# Mutating a minibinder against a DNA methyltransferase

The target is DNA (cytosine-5-)-methyltransferase from *Acidithiobacillus ferrivorans*.

Target sequence: MPVPIIDLFAGPGGLGEGFASLKDHKLQPFFEIGLSIEKDAVAHRTLTLRAVFRRLHGTNDVKHYYRYIRGEIDEASFRGVPAVASAFEHATTEARCLELGKSDEASIDREIRAALKGQETWVLIGGPPCQAYSLAGR

Starting binder: DEVTYIVEVPKDPDGNILGDPVNRPPTEEELKRIAELEKAAKKKKPKSAGPFVEVRNGDGSLSEDLFIDPPAPVLDDTEDVFRFVIRLKT

Computed backbone of the complex, before any changes:
Amino acid sequence: MPVPIIDLFAGPGGLGEGFASLKDHKLQPFFEIGLSIEKDAVAHRTLTLRAVFRRLHGTNDVKHYYRYIRGEIDEASFRGVPAVASAFEHATTEARCLELGKSDEASIDREIRAALKGQETWVLIGGPPCQAYSLAGR
Amino acid sequence: DEVTYIVEVPKDPDGNILGDPVNRPPTEEELKRIAELEKAAKKKKPKSAGPFVEVRNGDGSLSEDLFIDPPAPVLDDTEDVFRFVIRLKT
Repeated sequence: MPVPIIDLFAGPGGLGEGFASLKDHKLQPFFEIGLSIEKDAVAHRTLTLRAVFRRLHGTNDVKHYYRYIRGEIDEASFRGVPAVASAFEHATTEARCLELGKSDEASIDREIRAALKGQETWVLIGGPPCQAYSLAGR
Repeated sequence: DEVTYIVEVPKDPDGNILGDPVNRPPTEEELKRIAELEKAAKKKKPKSAGPFVEVRNGDGSLSEDLFIDPPAPVLDDTEDVFRFVIRLKT
């Protein structure tokens, strides 16, 4: 199973995407983003779209993403494709728009635990360490 | 033993992905750049201003077995490419 990534202060998701895109010689991912958090709505939109791309990549449906990004179809048409709608449903659970330190700490800890899927080793990435969450340190 | 990977992601200036990410070994020039970044990082005390990468145990404690240790995880972030360095221990 790939090593889970928890990405606090994710920004538009560049750092997380670097890890998530690394594959072994059998094209299996080393890492999987379980949860990413960003307070800025503009950055969070890009973060979400990256998560959609990752879900579609390696399938025939990634062509809908590229058509959308090139301006060949509008957002409504893109989101209306069933595989894309499913990817957005997953992406909204993975990529969250909220401010750490001002959110319910117990709720965030529960989501981190769920995203780790009982794995014994995981990776925390992002900006300055958050002291408010038990799994991210105190 | 360590293996160093470059992950290249084609993108637009807003960060939207424009093409398939590519994994590859670093070039000789990239190895020199990575070595320079490692040297510069050792001269500075760690600061909280930059990105961080921490390996954790299931209970949330810091892992003593660090299988990732990139000195500067982002090598390039230009208008059209994001280039990321990952070093894995085996």

Every structure and outcome here is a computed prediction, not a laboratory measurement.

## L18V/F52Y/P70V

L18V/F52Y/P70V likely makes the binder tighter than the starting design. Val70 reaches the target's Phe19, adding a hydrophobic contact that proline lacked. Tyr52 keeps the backbone hydrogen bond to the target's Gly126 but packs less widely, and Val18 lets go of the target's Ile69. The binder shifts, bringing its Val9 against the target's Gly14 and hydrogen bonding its Asn16 to Thr46. No single mutation can take the credit, and all three carry forward as the running best.

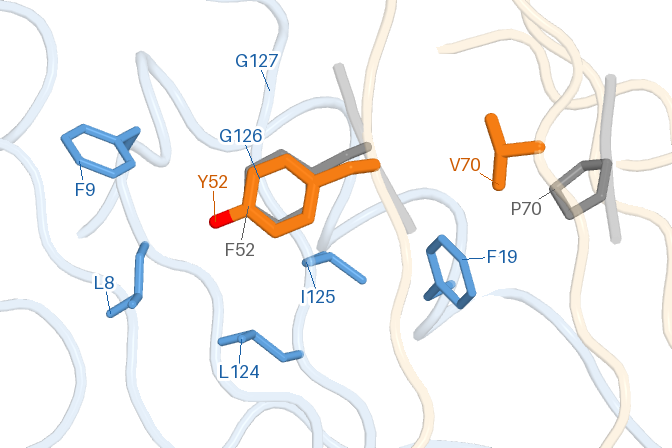
F52Y and P70V near the target's Phe19 and Leu124 to Gly127, with old side chains gray, new ones orange and target residues blue. Dashes in these pictures mark polar contacts in a single prediction; the discussion ignores those that don't recur across predictions.

## Y52F/V53A

Versus the running best, Y52F/V53A is predicted to bind worse. Both sit on the binder strand that pairs with the target's strand. Phe52 regains packing against the target's Ile125 and Gly126, but Ala53 only grazes Phe19 and Ile125, where valine fits snugly. Underfilling that hydrophobic spot is the likely cost.

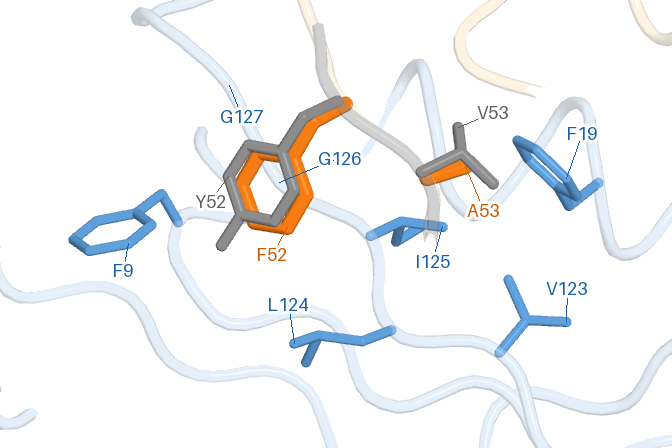
Y52F and V53A beside the target's Phe19 and Val123 to Gly127.

## I17P/P51Y/A72R

Given I17P/P51Y/A72R, the binder is expected to bind the target worse. In the loop, Pro17 trades the target's Gly13 and Glu17 for Pro12 while keeping Arg50. Tyr51 meets the target's Leu15 as proline did, and Arg72 finds no lasting partner. The loop gains contacts, but the binder's Val9 leaves Gly14 and its Val53 leaves Ile125, which may outweigh them.

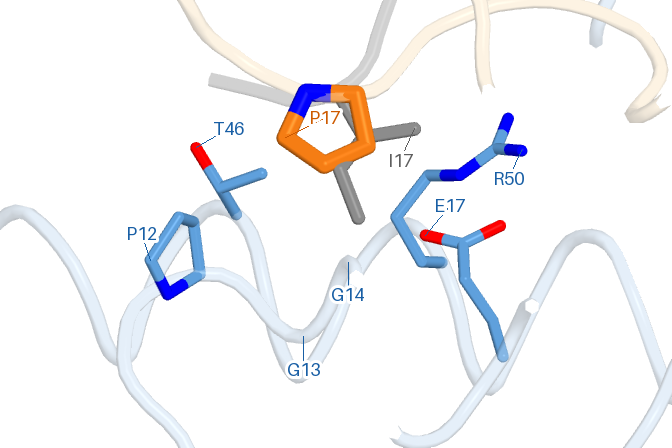
I17P among the target's Pro12, Gly13, Glu17 and Arg50.

## G19I/Y52I/F84L

G19I/Y52I/F84L likely yields a looser binder than the running best. Ile19, like the loop glycine it replaces, hardly reaches the target. Ile52 keeps its backbone bond but swaps the target's Leu124 for Gly126, Cys130 and Gln131. Leu84 retains the target's Leu15 and loses Gly18, perhaps because a flat ring covers a helix glycine better.

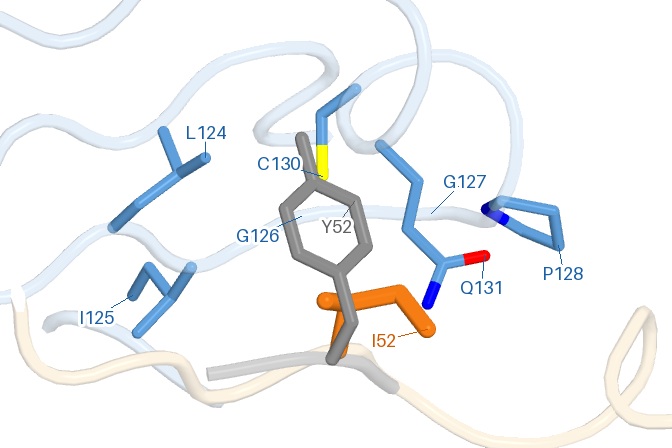
Y52I alongside the target's Leu124, Gly126, Cys130 and Gln131.

## D20L/G58A/I86T

Against the running best, D20L/G58A/I86T is predicted to bind far worse. No reliable pose emerges, so only the old contacts offer clues. The binder's Asp20 forms a salt bridge with the target's Arg50 and a hydrogen bond with Tyr66, both impossible for leucine's side chain. Thr86 puts a hydroxyl where isoleucine meets the target's Phe19 and Leu22. Ala58 could still make glycine's backbone bond to the target's Glu120.

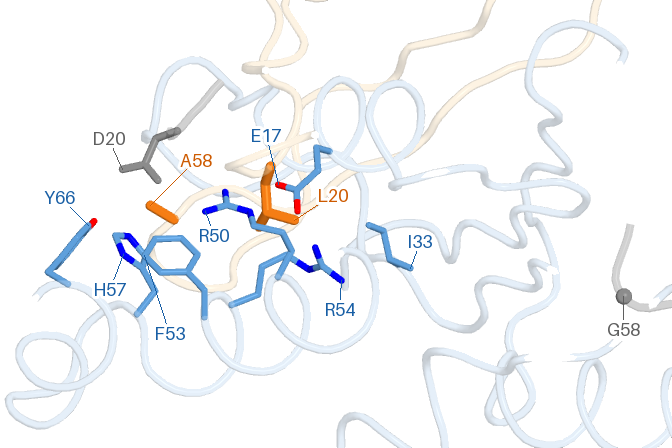
G58A and D20L overlaid on the earlier pose, with the target's Arg50, Phe53, His57 and Tyr66.

## P21F/L66R

With P21F/L66R, the binder is predicted to bind worse. Phe21 keeps proline's contacts with the target's Glu17 and Ser21 and adds Phe53. Arg66, however, abandons the target's Val3, a greasy partner poorly suited to a charge. That loss may contribute, along with the binder's Val9 and Asn16 slipping off Gly14 and Thr46.

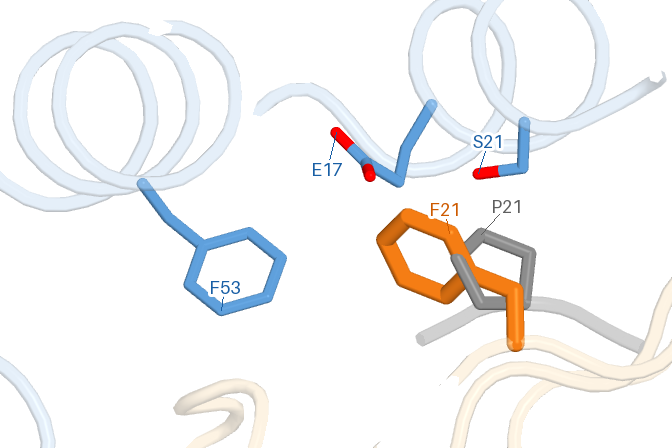
P21F by the target's Glu17, Ser21 and Phe53, with the old binder overlaid on the new pose.

## N16S/S48M

N16S/S48M likely leaves the binder much looser than the running best. The model cannot place it with confidence. The binder's Asn16 hydrogen bonds to the target's Thr46, and the shorter serine may not reach. Met48 adds bulk where serine only brushes the target's Pro129, so either loop change could be responsible.

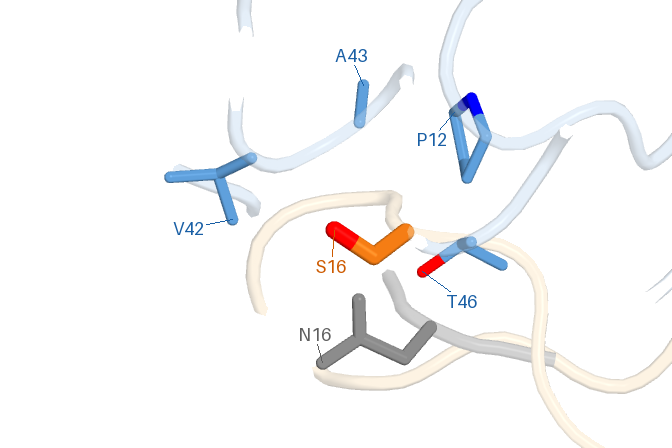
N16S overlaid on the earlier pose, near the target's Pro12, Ala43 and Thr46.

## I17Y/G60V

Compared with the running best, I17Y/G60V binds far worse in the prediction. There is no dependable pose to inspect. Tyrosine may be hard to fit where the binder's Ile17 nestles against the target's Gly13, Glu17 and Arg50. Valine could also strain the loop at Gly60, which only skims the target's Trp122.

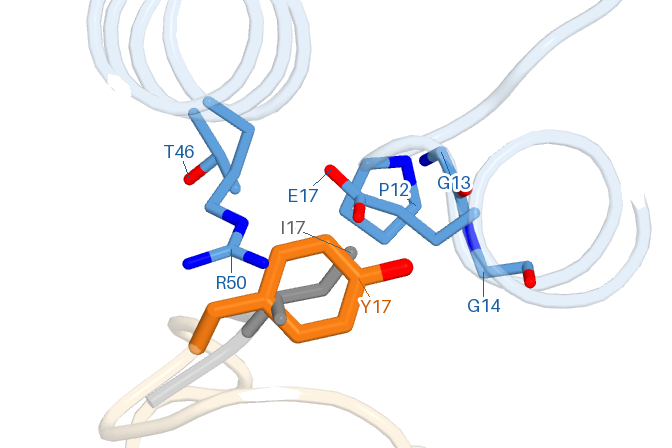
I17Y overlaid on the earlier pose, among the target's Gly13, Glu17 and Arg50.

## Y52T/V53M/S63H

If the binder takes Y52T/V53M/S63H, it is expected to bind far worse. Thr52 adds a hydrogen bond to the backbone of the target's Gly127 but stops packing against Leu124. Met53 extends to the target's Leu15, while His63 stays as marginal as serine. The binder shifts and its Val9 and Asn16 lose their partners, suggesting that the new contacts come at the expense of the overall fit.

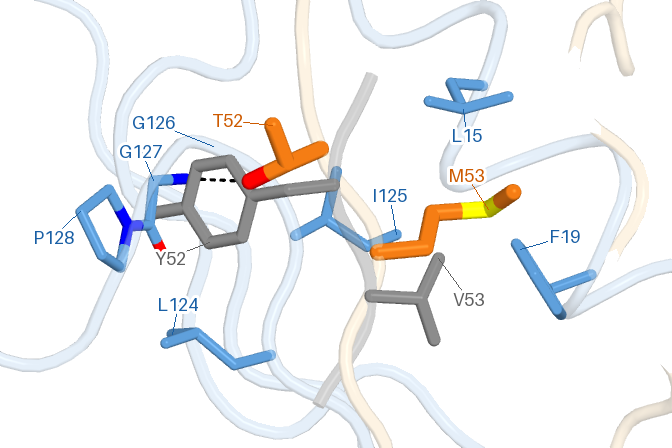
Y52T and V53M beside the target's Leu15, Phe19 and Leu124 to Gly127.

## P51E/I86K/L88M

P51E/I86K/L88M likely makes for a much looser binder than the running best. No convincing pose forms. The binder's Pro51 rests on the target's Leu15, and its Ile86 on Phe19 and Leu22, so the variant introduces charges at hydrophobic sites, a plausible penalty. Met88 is a milder substitute for the leucine facing the target's Phe30 and Phe31.

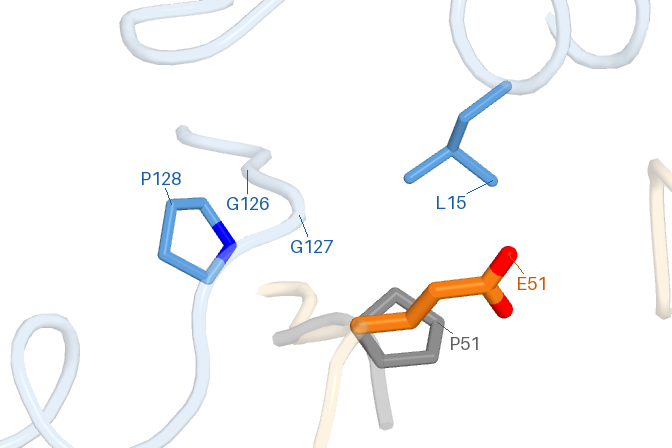
P51E near the target's Leu15, Gly126, Gly127 and Pro128.

## R56H/I86A

Next to the running best, R56H/I86A is predicted to bind far worse. His56 preserves the backbone bond and packing with the target's Trp122 but no longer reaches Leu124. Ala86 keeps the target's Leu22 and loses Phe19. The binder shifts, plausibly because these shorter side chains support it less well.

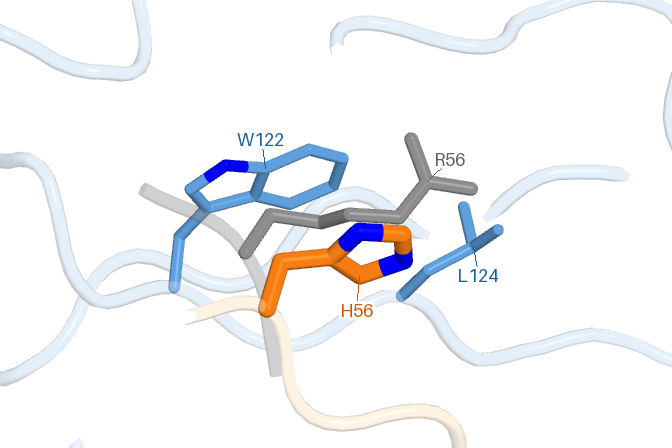
R56H beside the target's Trp122 and Leu124.

## I17G/E54R/D65Q

Carrying I17G/E54R/D65Q, the binder is expected to bind far worse. Its placement is too uncertain to read contacts. Gly17 removes the side chain resting against the target's Arg50 and may loosen the loop. Arg54 reverses the charge at a position backbone-bonded to the target's Leu124, and Gln65 could disturb aspartate's hydrogen bond to Thr121.

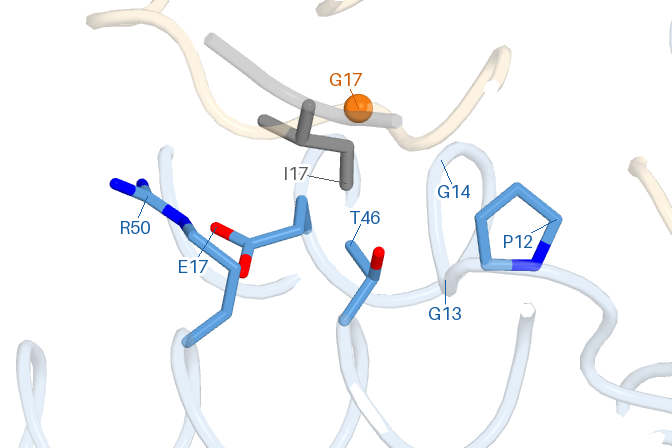
I17G overlaid on the earlier pose, near the target's Gly13, Glu17 and Arg50.

## I17A/D20Q/V53T

I17A/D20Q/V53T likely loosens binding relative to the running best. Ala17 holds on to only the target's Arg50. Gln20 hydrogen bonds to the target's His57 but gives up aspartate's links to Arg50, Phe53 and Tyr66. Thr53 retains valine's contacts, though its hydroxyl may suit the target's Phe19 and Ile125 less well.

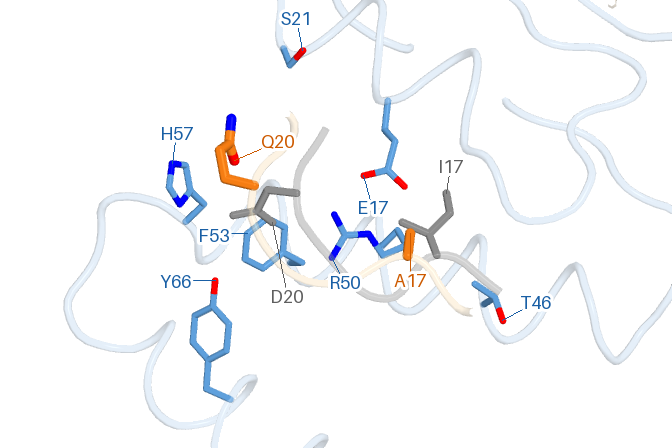
I17A and D20Q with the target's Glu17, Arg50, His57 and Tyr66.

## Y5F/L88F

Versus the running best, Y5F/L88F is expected to bind worse. Both strand positions keep their partners: the binder's Phe5 lies against the target's Leu22, and its Phe88 against Phe30 and Phe31. The contacts do not explain the drop.

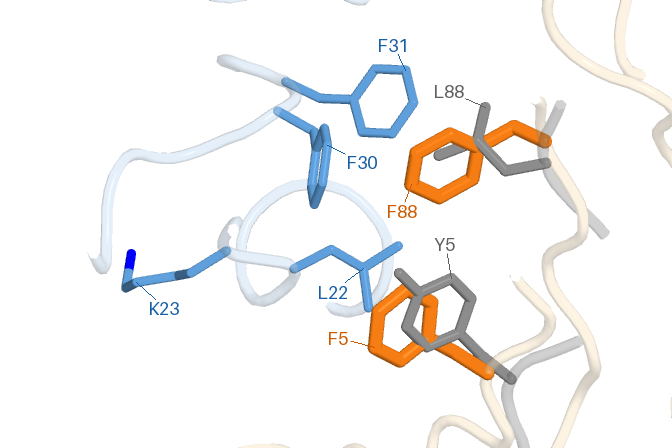
L88F and Y5F facing the target's Leu22, Phe30 and Phe31.

## I17R/D20V/G50M

Give the binder I17R/D20V/G50M and it is predicted to bind worse. Arg17 forms a salt bridge with the target's Glu17 and reaches Phe53 and Tyr65. Yet Val20 loses all of aspartate's steady contacts, and Met50 merely brushes the target's Pro128. Neither Arg17 nor Val20 holds the target's Arg50, a loss that may cost more than the new bridge supplies.

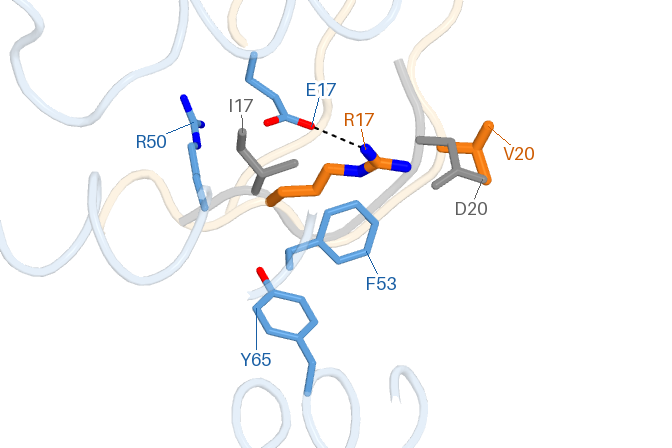
I17R and D20V by the target's Glu17, Arg50, Phe53 and Tyr65, with the old binder overlaid on the new pose.

## V53L/E54P/R56E

V53L/E54P/R56E likely makes the binder far looser than the running best. The model finds no trustworthy pose. All three lie on the pairing strand, and Pro54 is the clearest suspect: proline lacks the amide hydrogen used in strand pairing, here with the target's Leu124. Leu53 also changes the shape facing the target's Phe19, and Glu56 reverses the charge beside Trp122.

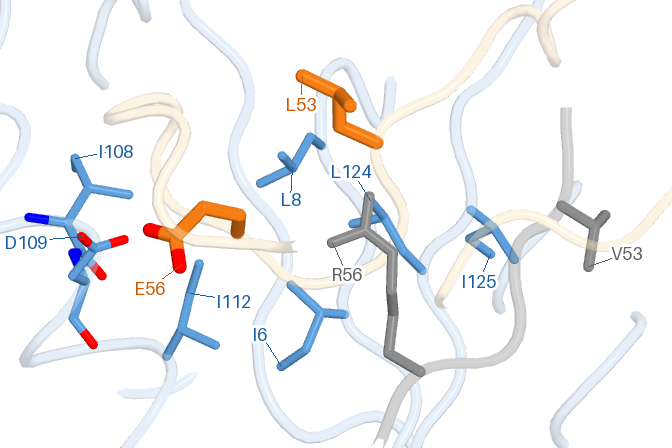
V53L and R56E overlaid on the earlier pose, near the target's Leu8, Leu124 and Ile125.

## Y5R/P13M/D14M

Relative to the running best, Y5R/P13M/D14M is predicted to bind far worse. Arg5 still touches the target's Leu22, Met13 remains unengaged, and Met14 gains a backbone bond to the target's Thr46. These local changes explain little, but the binder shifts, and its Val9, Asn16 and Pro21 lose their hold on Gly14, Thr46 and Glu17.

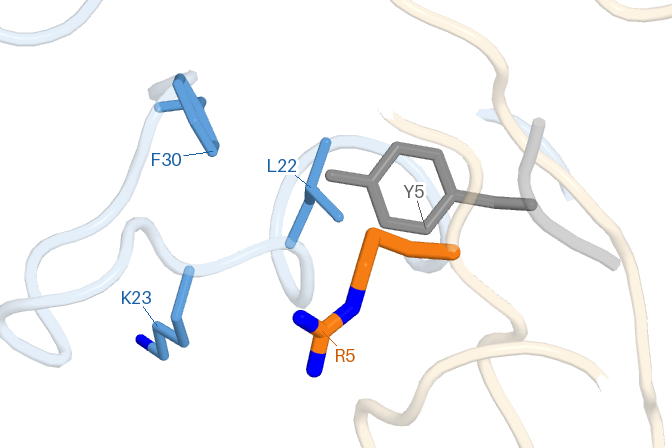
Y5R near the target's Leu22, Lys23 and Phe30.

## I17P/G58A

With I17P/G58A, the binder is expected to bind the target better. Pro17 again trades the target's Gly13 and Glu17 for Pro12, keeping Arg50. Its neighbors engage too: the binder's Asn16 packs against Thr46, Val18 against Ile69, and Gly19 makes a backbone bond to Arg50. Ala58 keeps glycine's backbone bond to the target's Glu120 and adds packing there.

Proline may brace the loop, and this time the binder's Val9 and Val53 keep their contacts. Each mutation appeared earlier in a losing variant, so their companions may have been the problem. Neither is tested alone, and both join the running best.

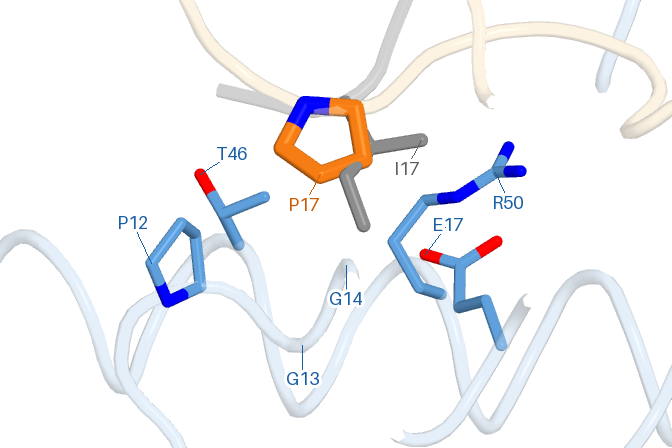
I17P with the target's Pro12, Glu17, Thr46 and Arg50.

## G19V/V55T/L88F

G19V/V55T/L88F likely makes the binder much looser than the new running best. Val19 loses glycine's backbone bonds to the target's Arg50 and Tyr65, and the binder's Asn16 and Pro17 come away from Thr46 and Pro12. The loop may need a shape that glycine adopts more easily. Thr55 remains peripheral, while Phe88 keeps the target's Phe30 but loses Phe31.

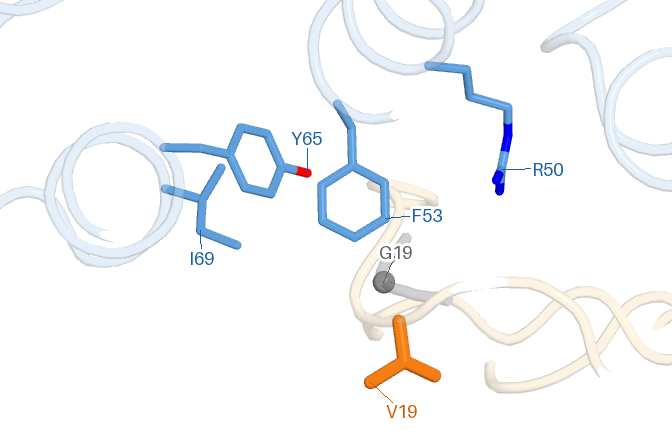
G19V near the target's Arg50, Phe53, Tyr65 and Ile69.

## What this target wants

The best design combines I17P/L18V/F52Y/G58A/P70V. It is predicted to bind far better than the start, with a confidently modelled interface.

Final binder: DEVTYIVEVPKDPDGNPVGDPVNRPPTEEELKRIAELEKAAKKKKPKSAGPYVEVRNADGSLSEDLFIDVPAPVLDDTEDVFRFVIRLKT

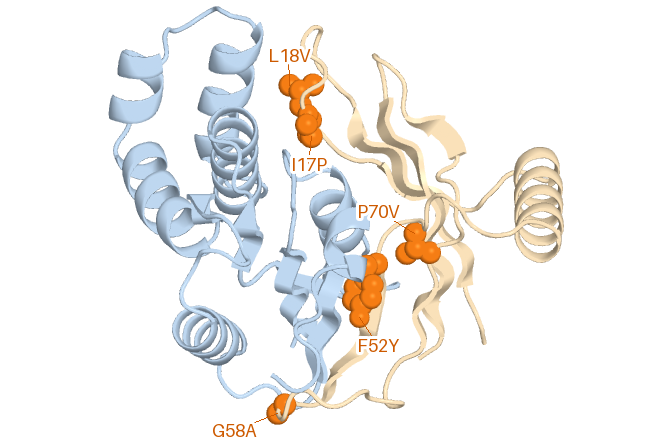
The final complex, with the target pale blue, the binder pale orange and side chains that differ from the start as orange spheres.

The predictions favor an intact strand pairing, with the backbones of binder residues 52, 54, 56 and 58 bonded to the target's Gly126, Leu124, Trp122 and Glu120. The preferred side chains there are Tyr52, a long Arg56 and a small Ala58.

They also favor a well-fitted hydrophobic face. The binder's Val53, Ile68, Val70 and Ile86 surround the target's Phe19, while Pro51 and Phe84 cover Leu15. The binder's Tyr5 meets Leu22, its Val9 meets Gly14, and its Leu66 and Leu88 share Phe31.

In the binder's loop, the favored pattern is a hydrogen-bonding Asn16 for Thr46, a compact Pro17 for Pro12 and Arg50, Gly19 for backbone bonds, and an acidic Asp20 for His57 and Tyr66.

These preferences are inferred from combined mutations. On that evidence, the predictions disfavor proline in the pairing strand, charged or undersized residues on the hydrophobic face, replacing Gly19 or Asp20, and gaining one local contact at the price of the wider fit.